# Nanobody substitutions against an excisionase family protein

The target was an excisionase family DNA binding protein from Actinomycetes.

Target sequence: MSTLQLSHEDLQVLPPLVNVPTAAAALGISRSTAYELIRTGGWPTPVLHLGTVIRIPSRDLKRLIGLEP

Starting nanobody, numbered sequentially along the chain: DVQLVESGGGLVQPGGSLRLSCAYSGSDGEIWSIDWYRQAPGKERELVAGIRFGDGNYADSTNYADSVKGRFTISRDSAKNTVYLQMNSLKPEDTAVYYCNAIWISDDDMYIYWGQGTQVTVSS

Predicted complex (target, then binder):
Amino acid sequence: MSTLQLSHEDLQVLPPLVNVPTAAAALGISRSTAYELIRTGGWPTPVLHLGTVIRIPSRDLKRLIGLEP
Amino acid sequence: DVQLVESGGGLVQPGGSLRLSCAYSGSDGEIWSIDWYRQAPGKERELVAGIRFGDGNYADSTNYADSVKGRFTISRDSAKNTVYLQMNSLKPEDTAVYYCNAIWISDDDMYIYWGQGTQVTVSS
């Protein structure tokens, strides 16, 4: 899979919860890297388990990369 | 629907061997990984061994908890949709319920599934 990156403008309009590929793009890493980080416990933000599906809070992503306090 | 069925547990003497199976099924998406966890009474669930599935370009990648290295081997048979945990030189400390855990990727979403567990008892 190719690595995608989100623009500053894209980061500002993220929904409150994003899927793993979108979270990976926000951090500038591949989705494969993101899947493995979540699997191994190395993911740097909270990870929500909504039944069997995984979601990432976008506020935590923005805080991590310095876009919010 | 994704389903995981563990089997192969039982009662065995110290030094014995068992082979656990995790049969998986599903119609959409691809497996990222199958990991074996175990939980002894009064303890937290812990990772035992894992296999990240390779594709046509990459080999499978395996990993083990330090406590089982050299004794346990994880493998898979894709024709049978099954992951195996070969457990040799079993010790009483290996007594636990063993669970398989699957990470499944479907339509870009990451899904995590757990099996119901299989009991392994190592006792004299």
């Amino acid at each position: 899979m190719s690595t995608l990156q989100l623009s500053h403008e894209d980061l500002q309009v993220l929904p409150p919860l994003v899927n793993v590929p979108t979270a990976a793009a926000a951090l500038g890493i591949s989705r494969s890297t993101a899947y493995e980080l979540i699997r191994t416990g190395g993911w740097p933000t909270p990870v929500l388990h909504l039944g069997t599906v995984i979601r990432i809070p976008s506020r935590d992503l923005k805080r991590l990369i310095g876009l919010e306090p | 629907d994704v389903q995981l069925v563990e089997s192969g547990g039982g009662l065995v003497q110290p030094g014995g061997s068992l082979r656990l199976s995790c049969a998986y099924s599903g119609s959409d998406g691809e497996i990222w990984s199958i990991d074996w966890y175990r939980q002894a009474p009064g303890k937290e669930r812990e990772l035992v061994a894992g296999i990240r599935f390779g594709d046509g370009n990459y080999a499978d990648s395996t990993n083990y908890a330090d406590s089982v290295k050299g004794r346990f081997t994880i493998s898979r048979d894709s024709a049978k949709n099954t992951v195996y945990l070969q457990m040799n030189s079993l010790k009483p400390e290996d007594t636990a319920v063993y669970y398989c855990n699957a990470i499944w990727i479907s339509d870009d979403d990451m899904y995590i599934y757990w099996g119901q567990g299989t009991q392994v008892t190592v006792s004299s």

All structures and outcomes here came from computational prediction, not measurement, and real binding may differ.

## S33→P, Y111→L and Y113→L

The first candidate replaced binder S33, which hydrogen-bonded to target R39, and binder Y111 and Y113, which lay against target T52 and, for Y111, V53. It was predicted to bind far more weakly than the starting design. The model could not place it reliably. Losing a hydroxyl and both rings may have weakened two separate parts of the interface.

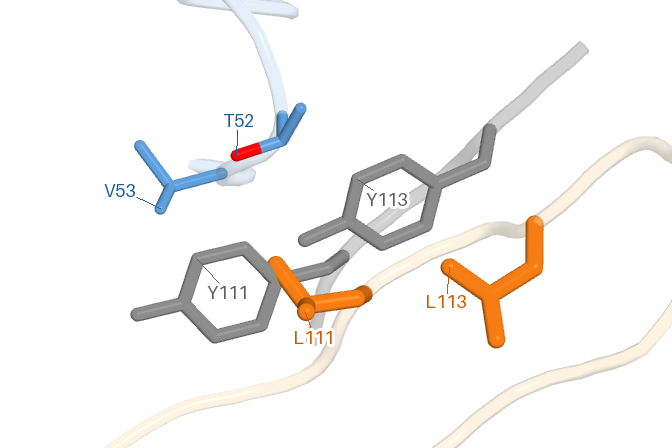
Y111→L and Y113→L near target T52 and V53, with old side chains gray, new ones orange and target residues blue. Each close-up shows one of several predicted models, with close polar atoms joined by dashes; the text follows the consensus of the predictions, so the two can differ.

## I112→L

Binder I112, in CDR3, made a backbone hydrogen bond to target T52 and rested on target I54. With leucine there, predicted binding was essentially unchanged, and the starting design remained the current lead. The I54 contact went, but the hydrogen bond survived, suggesting that the backbone mattered more than the side chain's exact branching.

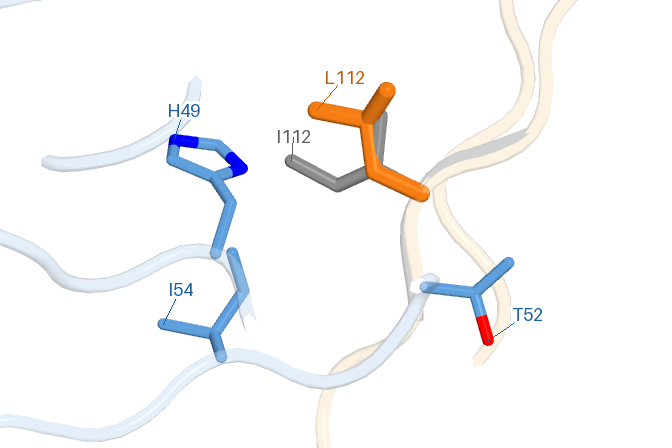
I112→L with target H49, T52 and I54.

## S33→I, I51→W and I105→L

Binder S33 bonded to target R39, binder I51 only grazed that arginine, and binder I105 leaned on target Y35. Replacing all three was predicted to make binding much worse. No dependable complex emerged. Two larger side chains may have crowded R39, though no substitution was tested alone.

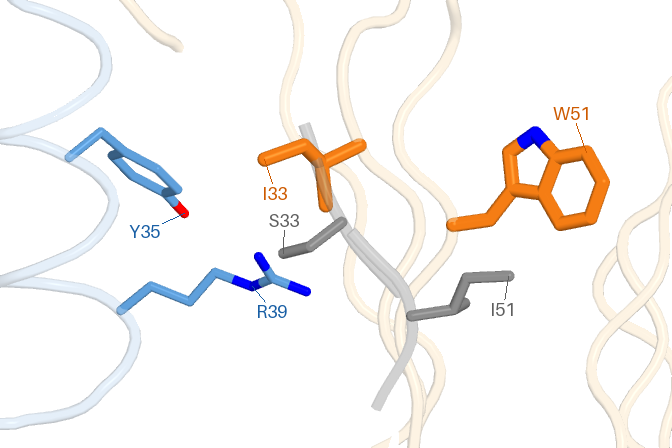
S33→I and I51→W with target Y35 and R39.

## D35→E, I112→P and Y113→R

Binder D35 formed a salt bridge with target R39, while binder I112 and Y113 met target T52 through backbone and side chain, respectively. This candidate was predicted to bind far more weakly, and its position was uncertain. Proline lacks a backbone NH and could have disrupted the pairing with T52, but the longer acid or the new arginine may also have contributed.

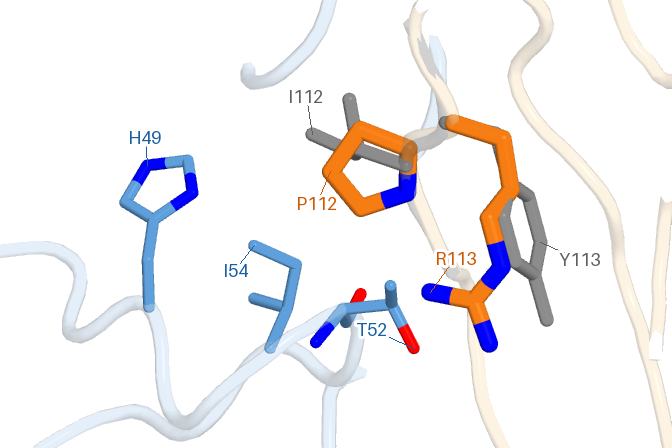
I112→P and Y113→R, overlaid on the earlier design's pose, with target H49, T52 and I54.

## I103→W

Binder I103 sat against target R39. Tryptophan was predicted to bind about equally well and was not adopted. It reached target I38 and I54 as well as R39, but binder M110 and I112 lost their packing on I54, with I112 gaining some on target T52. The ring apparently traded contacts with its neighbours for no net benefit.

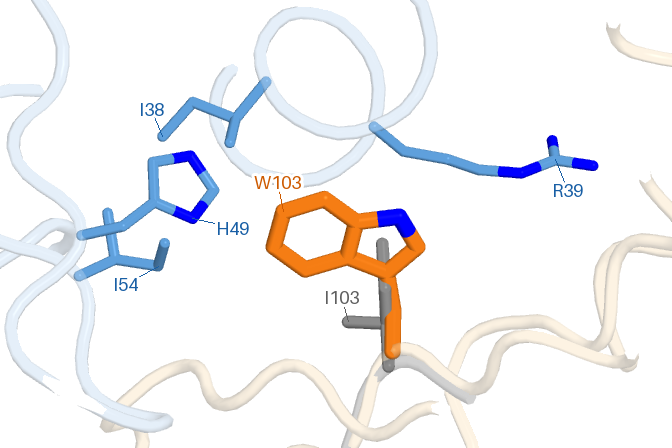
I103→W with target I38, R39, H49 and I54.

## D108→N, D109→P and Y111→F

Binder D108 and D109 formed salt bridges with target R31 and R55, respectively, and both D109 and binder Y111 touched target V53. Much weaker binding was predicted for this candidate, which had no well-defined placement. Removing both charges could explain this, as could a proline constraining the loop just before binder M110.

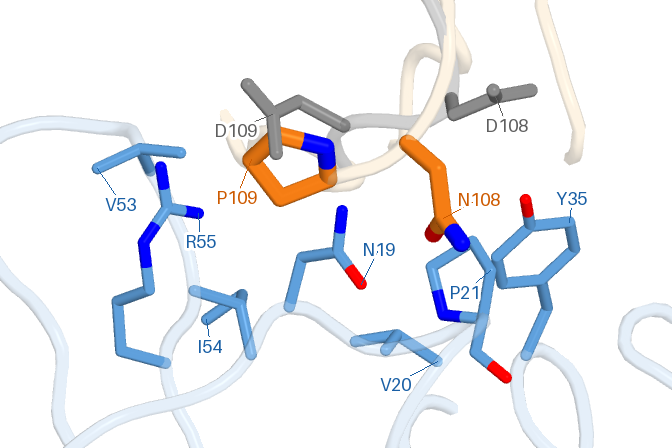
D108→N and D109→P, overlaid on the earlier design's pose, with nearby target residues including V53, I54 and R55.

## W32→H, I103→L and I112→L

Binder W32, in CDR1, covered target S32 and Y35 and hydrogen-bonded to target E36. Binder I103 touched target R39, and binder I112 met target T52 and I54. The combination was predicted to bind far worse. Both leucines preserved their contacts, but histidine kept only the E36 bond, and binder M110 lost its backbone bond to target I54. These losses may have added up.

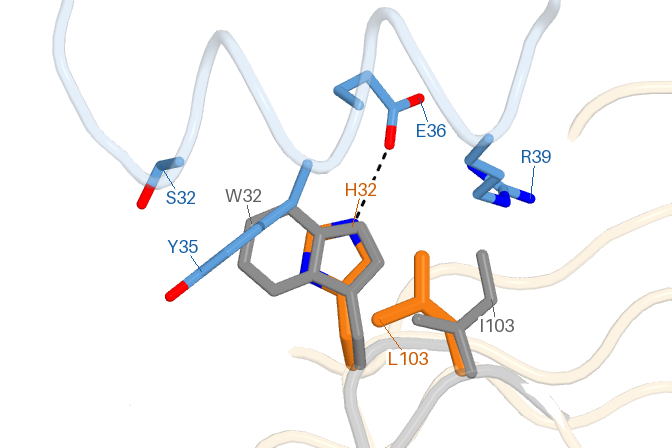
W32→H and I103→L with target S32, Y35, E36 and R39.

## W32→Y, I105→V and I112→T

Binder W32 and I105 shared target Y35, with W32 also reaching target S32 and E36, while binder I112 lay along target T52 and I54. This candidate was predicted to bind more weakly. Tyrosine exchanged S32 for target R39, and valine and threonine kept the old contacts. Binder M110 again lost its backbone bond, perhaps reflecting a shifted CDR3, but no single cause was isolated.

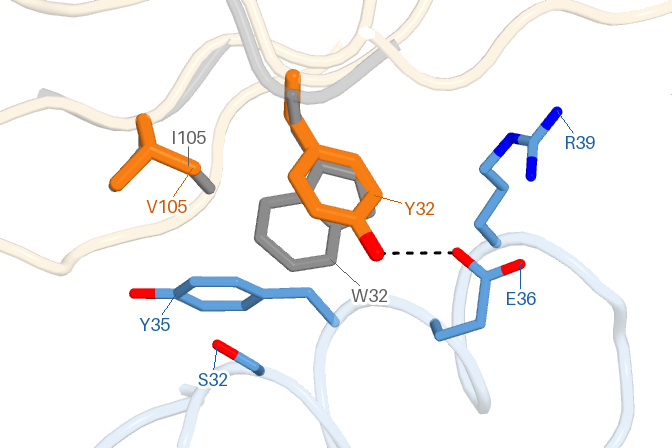
W32→Y and I105→V with target S32, Y35, E36 and R39.

## S33→A

The hydroxyl of binder S33 hydrogen-bonded to target R39. Removing it made little difference to predicted binding, and the current lead kept serine. Alanine still touched R39, although both that hydrogen bond and binder M110's backbone bond disappeared. Neither seemed indispensable in this background.

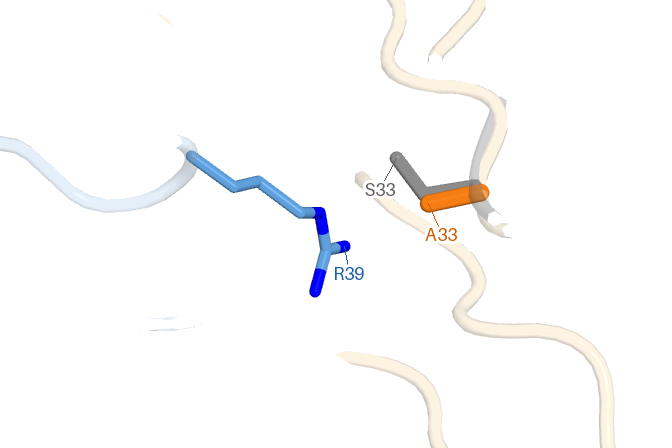
S33→A with target R39.

## W32→H, I105→V and D109→N

Binder W32 contacted target S32, Y35 and E36, binder I105 touched target Y35, and binder D109 paired with target R55. The candidate was predicted to bind more tightly and became the current lead, carrying all three substitutions forward.

Histidine lay against Y35 and E36 and kept the E36 hydrogen bond, valine still met Y35, and asparagine held R55 through a neutral hydrogen bond. Binder R52 gained a salt bridge with target E36, and binder D108 a backbone hydrogen bond to target N19. Smaller side chains may have allowed a closer fit. However, H32 and V105 had each appeared in poorer candidates, so the credit belonged to the combination.

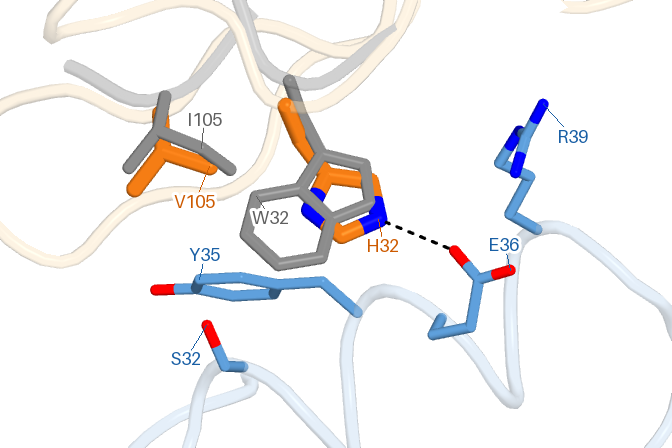
W32→H and I105→V with target S32, Y35, E36 and R39.

## I103→W in the H32 background

In the current lead, binder I103 still rested on target R39. This time tryptophan was predicted to bind much worse, with no reliable binding geometry. Since the starting design had tolerated it, the adjusted interface may have left less room for the ring.

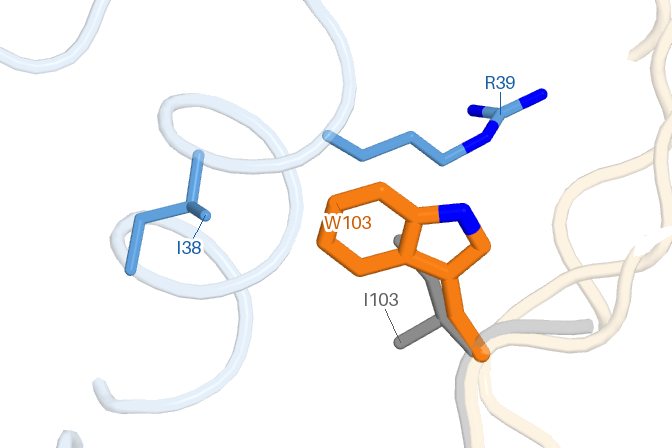
I103→W with target I38 and R39.

## S33→A in the H32 background

Binder S33 had likewise kept its hydrogen bond to target R39. With alanine, the candidate was predicted to bind far more weakly and could not be positioned with confidence. The hydroxyl, dispensable earlier, seemed to matter more once the surrounding interface had changed.

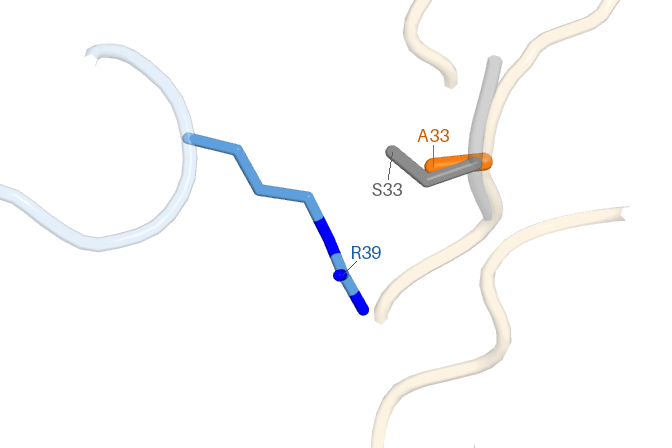
S33→A, overlaid on the earlier design's pose, with target R39.

## I31→L

Binder I31, in CDR1, had no consistent contact with the target. The leucine candidate was predicted to bind much worse. Leucine made no stable contact either, so the contacts did not explain the result. An effect on the loop carrying binder H32 and S33 was one possibility.

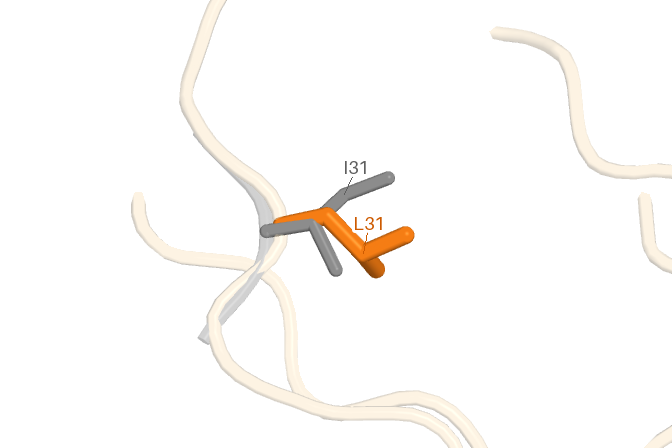
I31→L, with no target residue close enough to show.

## V105→A

Binder V105 sat against the ring of target Y35. Trimming it to alanine led to a prediction of far weaker binding. Alanine still touched Y35, and binder R52 even gained a hydrogen bond to target S32. A lone methyl group probably covered the ring less effectively than valine or isoleucine.

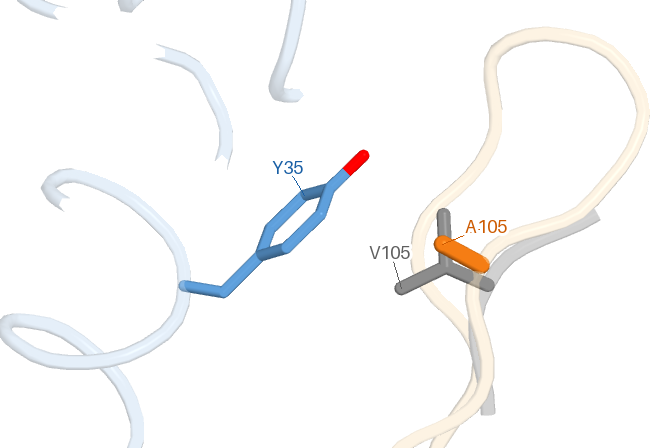
V105→A with target Y35.

## R52→S, Y58→Q and N109→D

In CDR2, binder R52 formed a salt bridge with target E36, and binder Y58 brushed target S32. Binder N109 met target V53 and R55. This candidate was predicted to bind far worse. Serine hardly reached E36, glutamine made no lasting contact, and aspartate restored the R55 salt bridge but left V53. Binder H32's packing on E36 and binder M110's backbone bond also vanished. Losing the E36 charge pair was a plausible, though unisolated, cause.

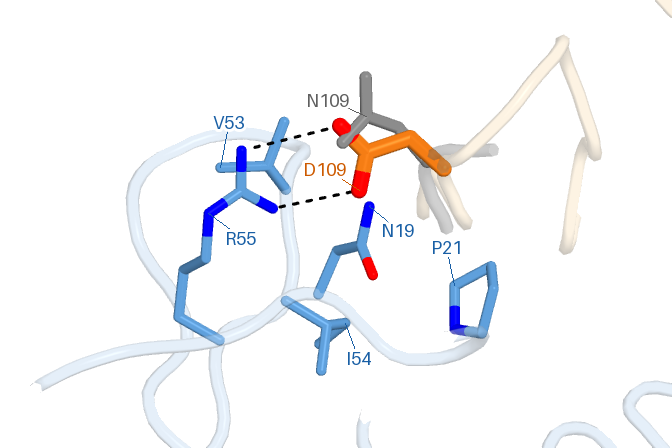
N109→D with target N19, P21, V53, I54 and R55.

## S106→D

Binder S106, in CDR3, made no regular contact with the target. Aspartate there was predicted to bind better, and this candidate became the current lead. D106 only skimmed target R31 and Y35, while binder D107 gained a backbone hydrogen bond to R31 and binder D108 lost its salt bridge to it. The added negative charge may have suited the nearby arginine or repositioned the loop.

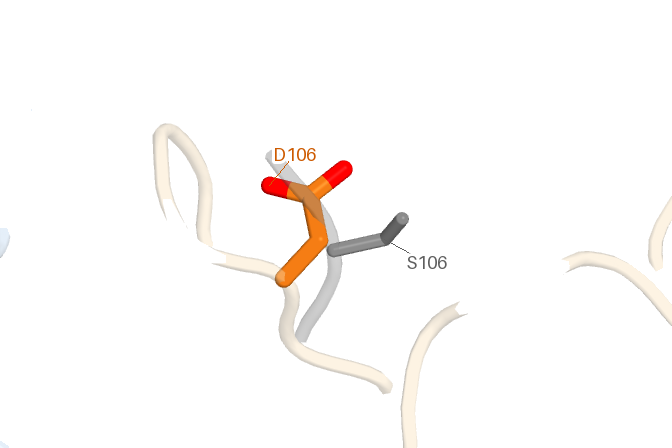
S106→D, with no target residue close enough to show.

## D106→S, Y111→G and Y113→N

Binder D106 lay at the fringe of target R31 and Y35, while binder Y111 and Y113 rested on target V53 and T52, respectively. Much weaker binding was predicted, and the candidate found no convincing position. Serine at 106 had supported a defined complex before, so losing the tyrosines was the likelier cause.

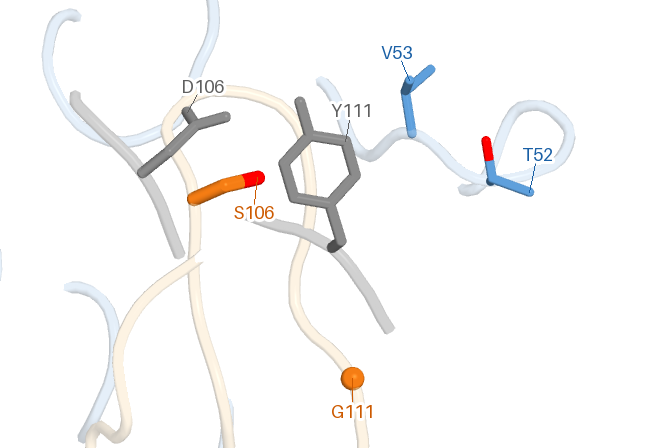
D106→S and Y111→G with target T52 and V53.

## S33→R, I51→V and M110→W

Binder S33 bonded to target R39, which binder I51 scarcely reached. Binder M110 nestled among target V20, Y35, I38 and I54. The candidate was predicted to bind far more weakly, with its placement unresolved. Arginine may have repelled R39, and rigid tryptophan may not have fitted where flexible methionine did.

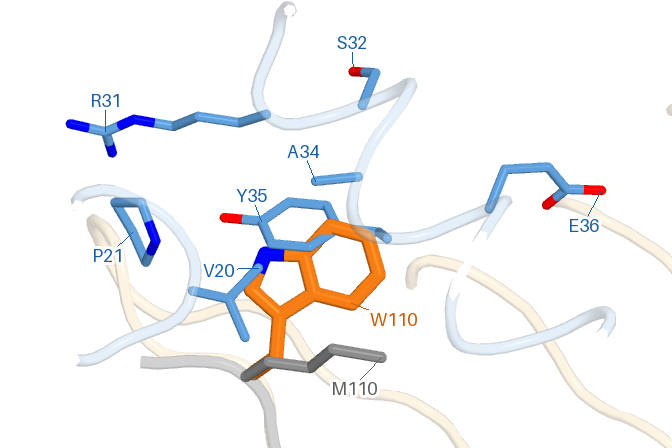
M110→W, overlaid on the earlier design's pose, with nearby target residues including V20, R31 and Y35.

## What the predictions favored

The best design carried W32→H, I105→V, S106→D and D109→N. It was predicted to bind more tightly than the starting nanobody, with a confidently modelled interface.

Final sequence: DVQLVESGGGLVQPGGSLRLSCAYSGSDGEIHSIDWYRQAPGKERELVAGIRFGDGNYADSTNYADSVKGRFTISRDSAKNTVYLQMNSLKPEDTAVYYCNAIWVDDDNMYIYWGQGTQVTVSS

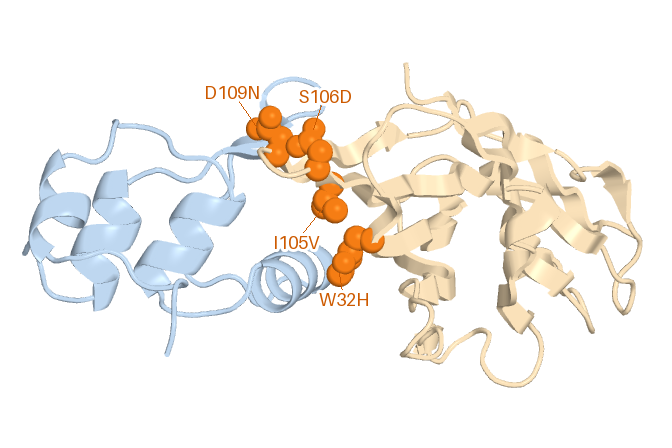
The final complex, with the target pale blue, the binder pale orange and the changed side chains as orange spheres.

Along the target strand, the predictions favored backbone pairing of binder M110 and I112 with target I54 and T52. Methionine occupied the hydrophobic patch at target V20, Y35, I38 and I54, and tyrosines at binder 111 and 113 covered target V53 and T52. Neutral binder N109 sufficed for target R55.

On the helical face, they favored complementary charges and modest side chains. Target R39 was held by binder S33, D35, N63 and I103, target E36 by binder H32 and R52, and target Y35 by binder H32 and V105. An extra acid at binder 106, near target R31, helped.

The predictions disfavored alanine at binder 105, leucine at 31, and combinations that introduced prolines, replaced the CDR3 tyrosines or added bulk near target R39. Tolerance also depended on background: binder S33→A and I103→W were neutral at the start but strongly unfavorable once the interface had changed.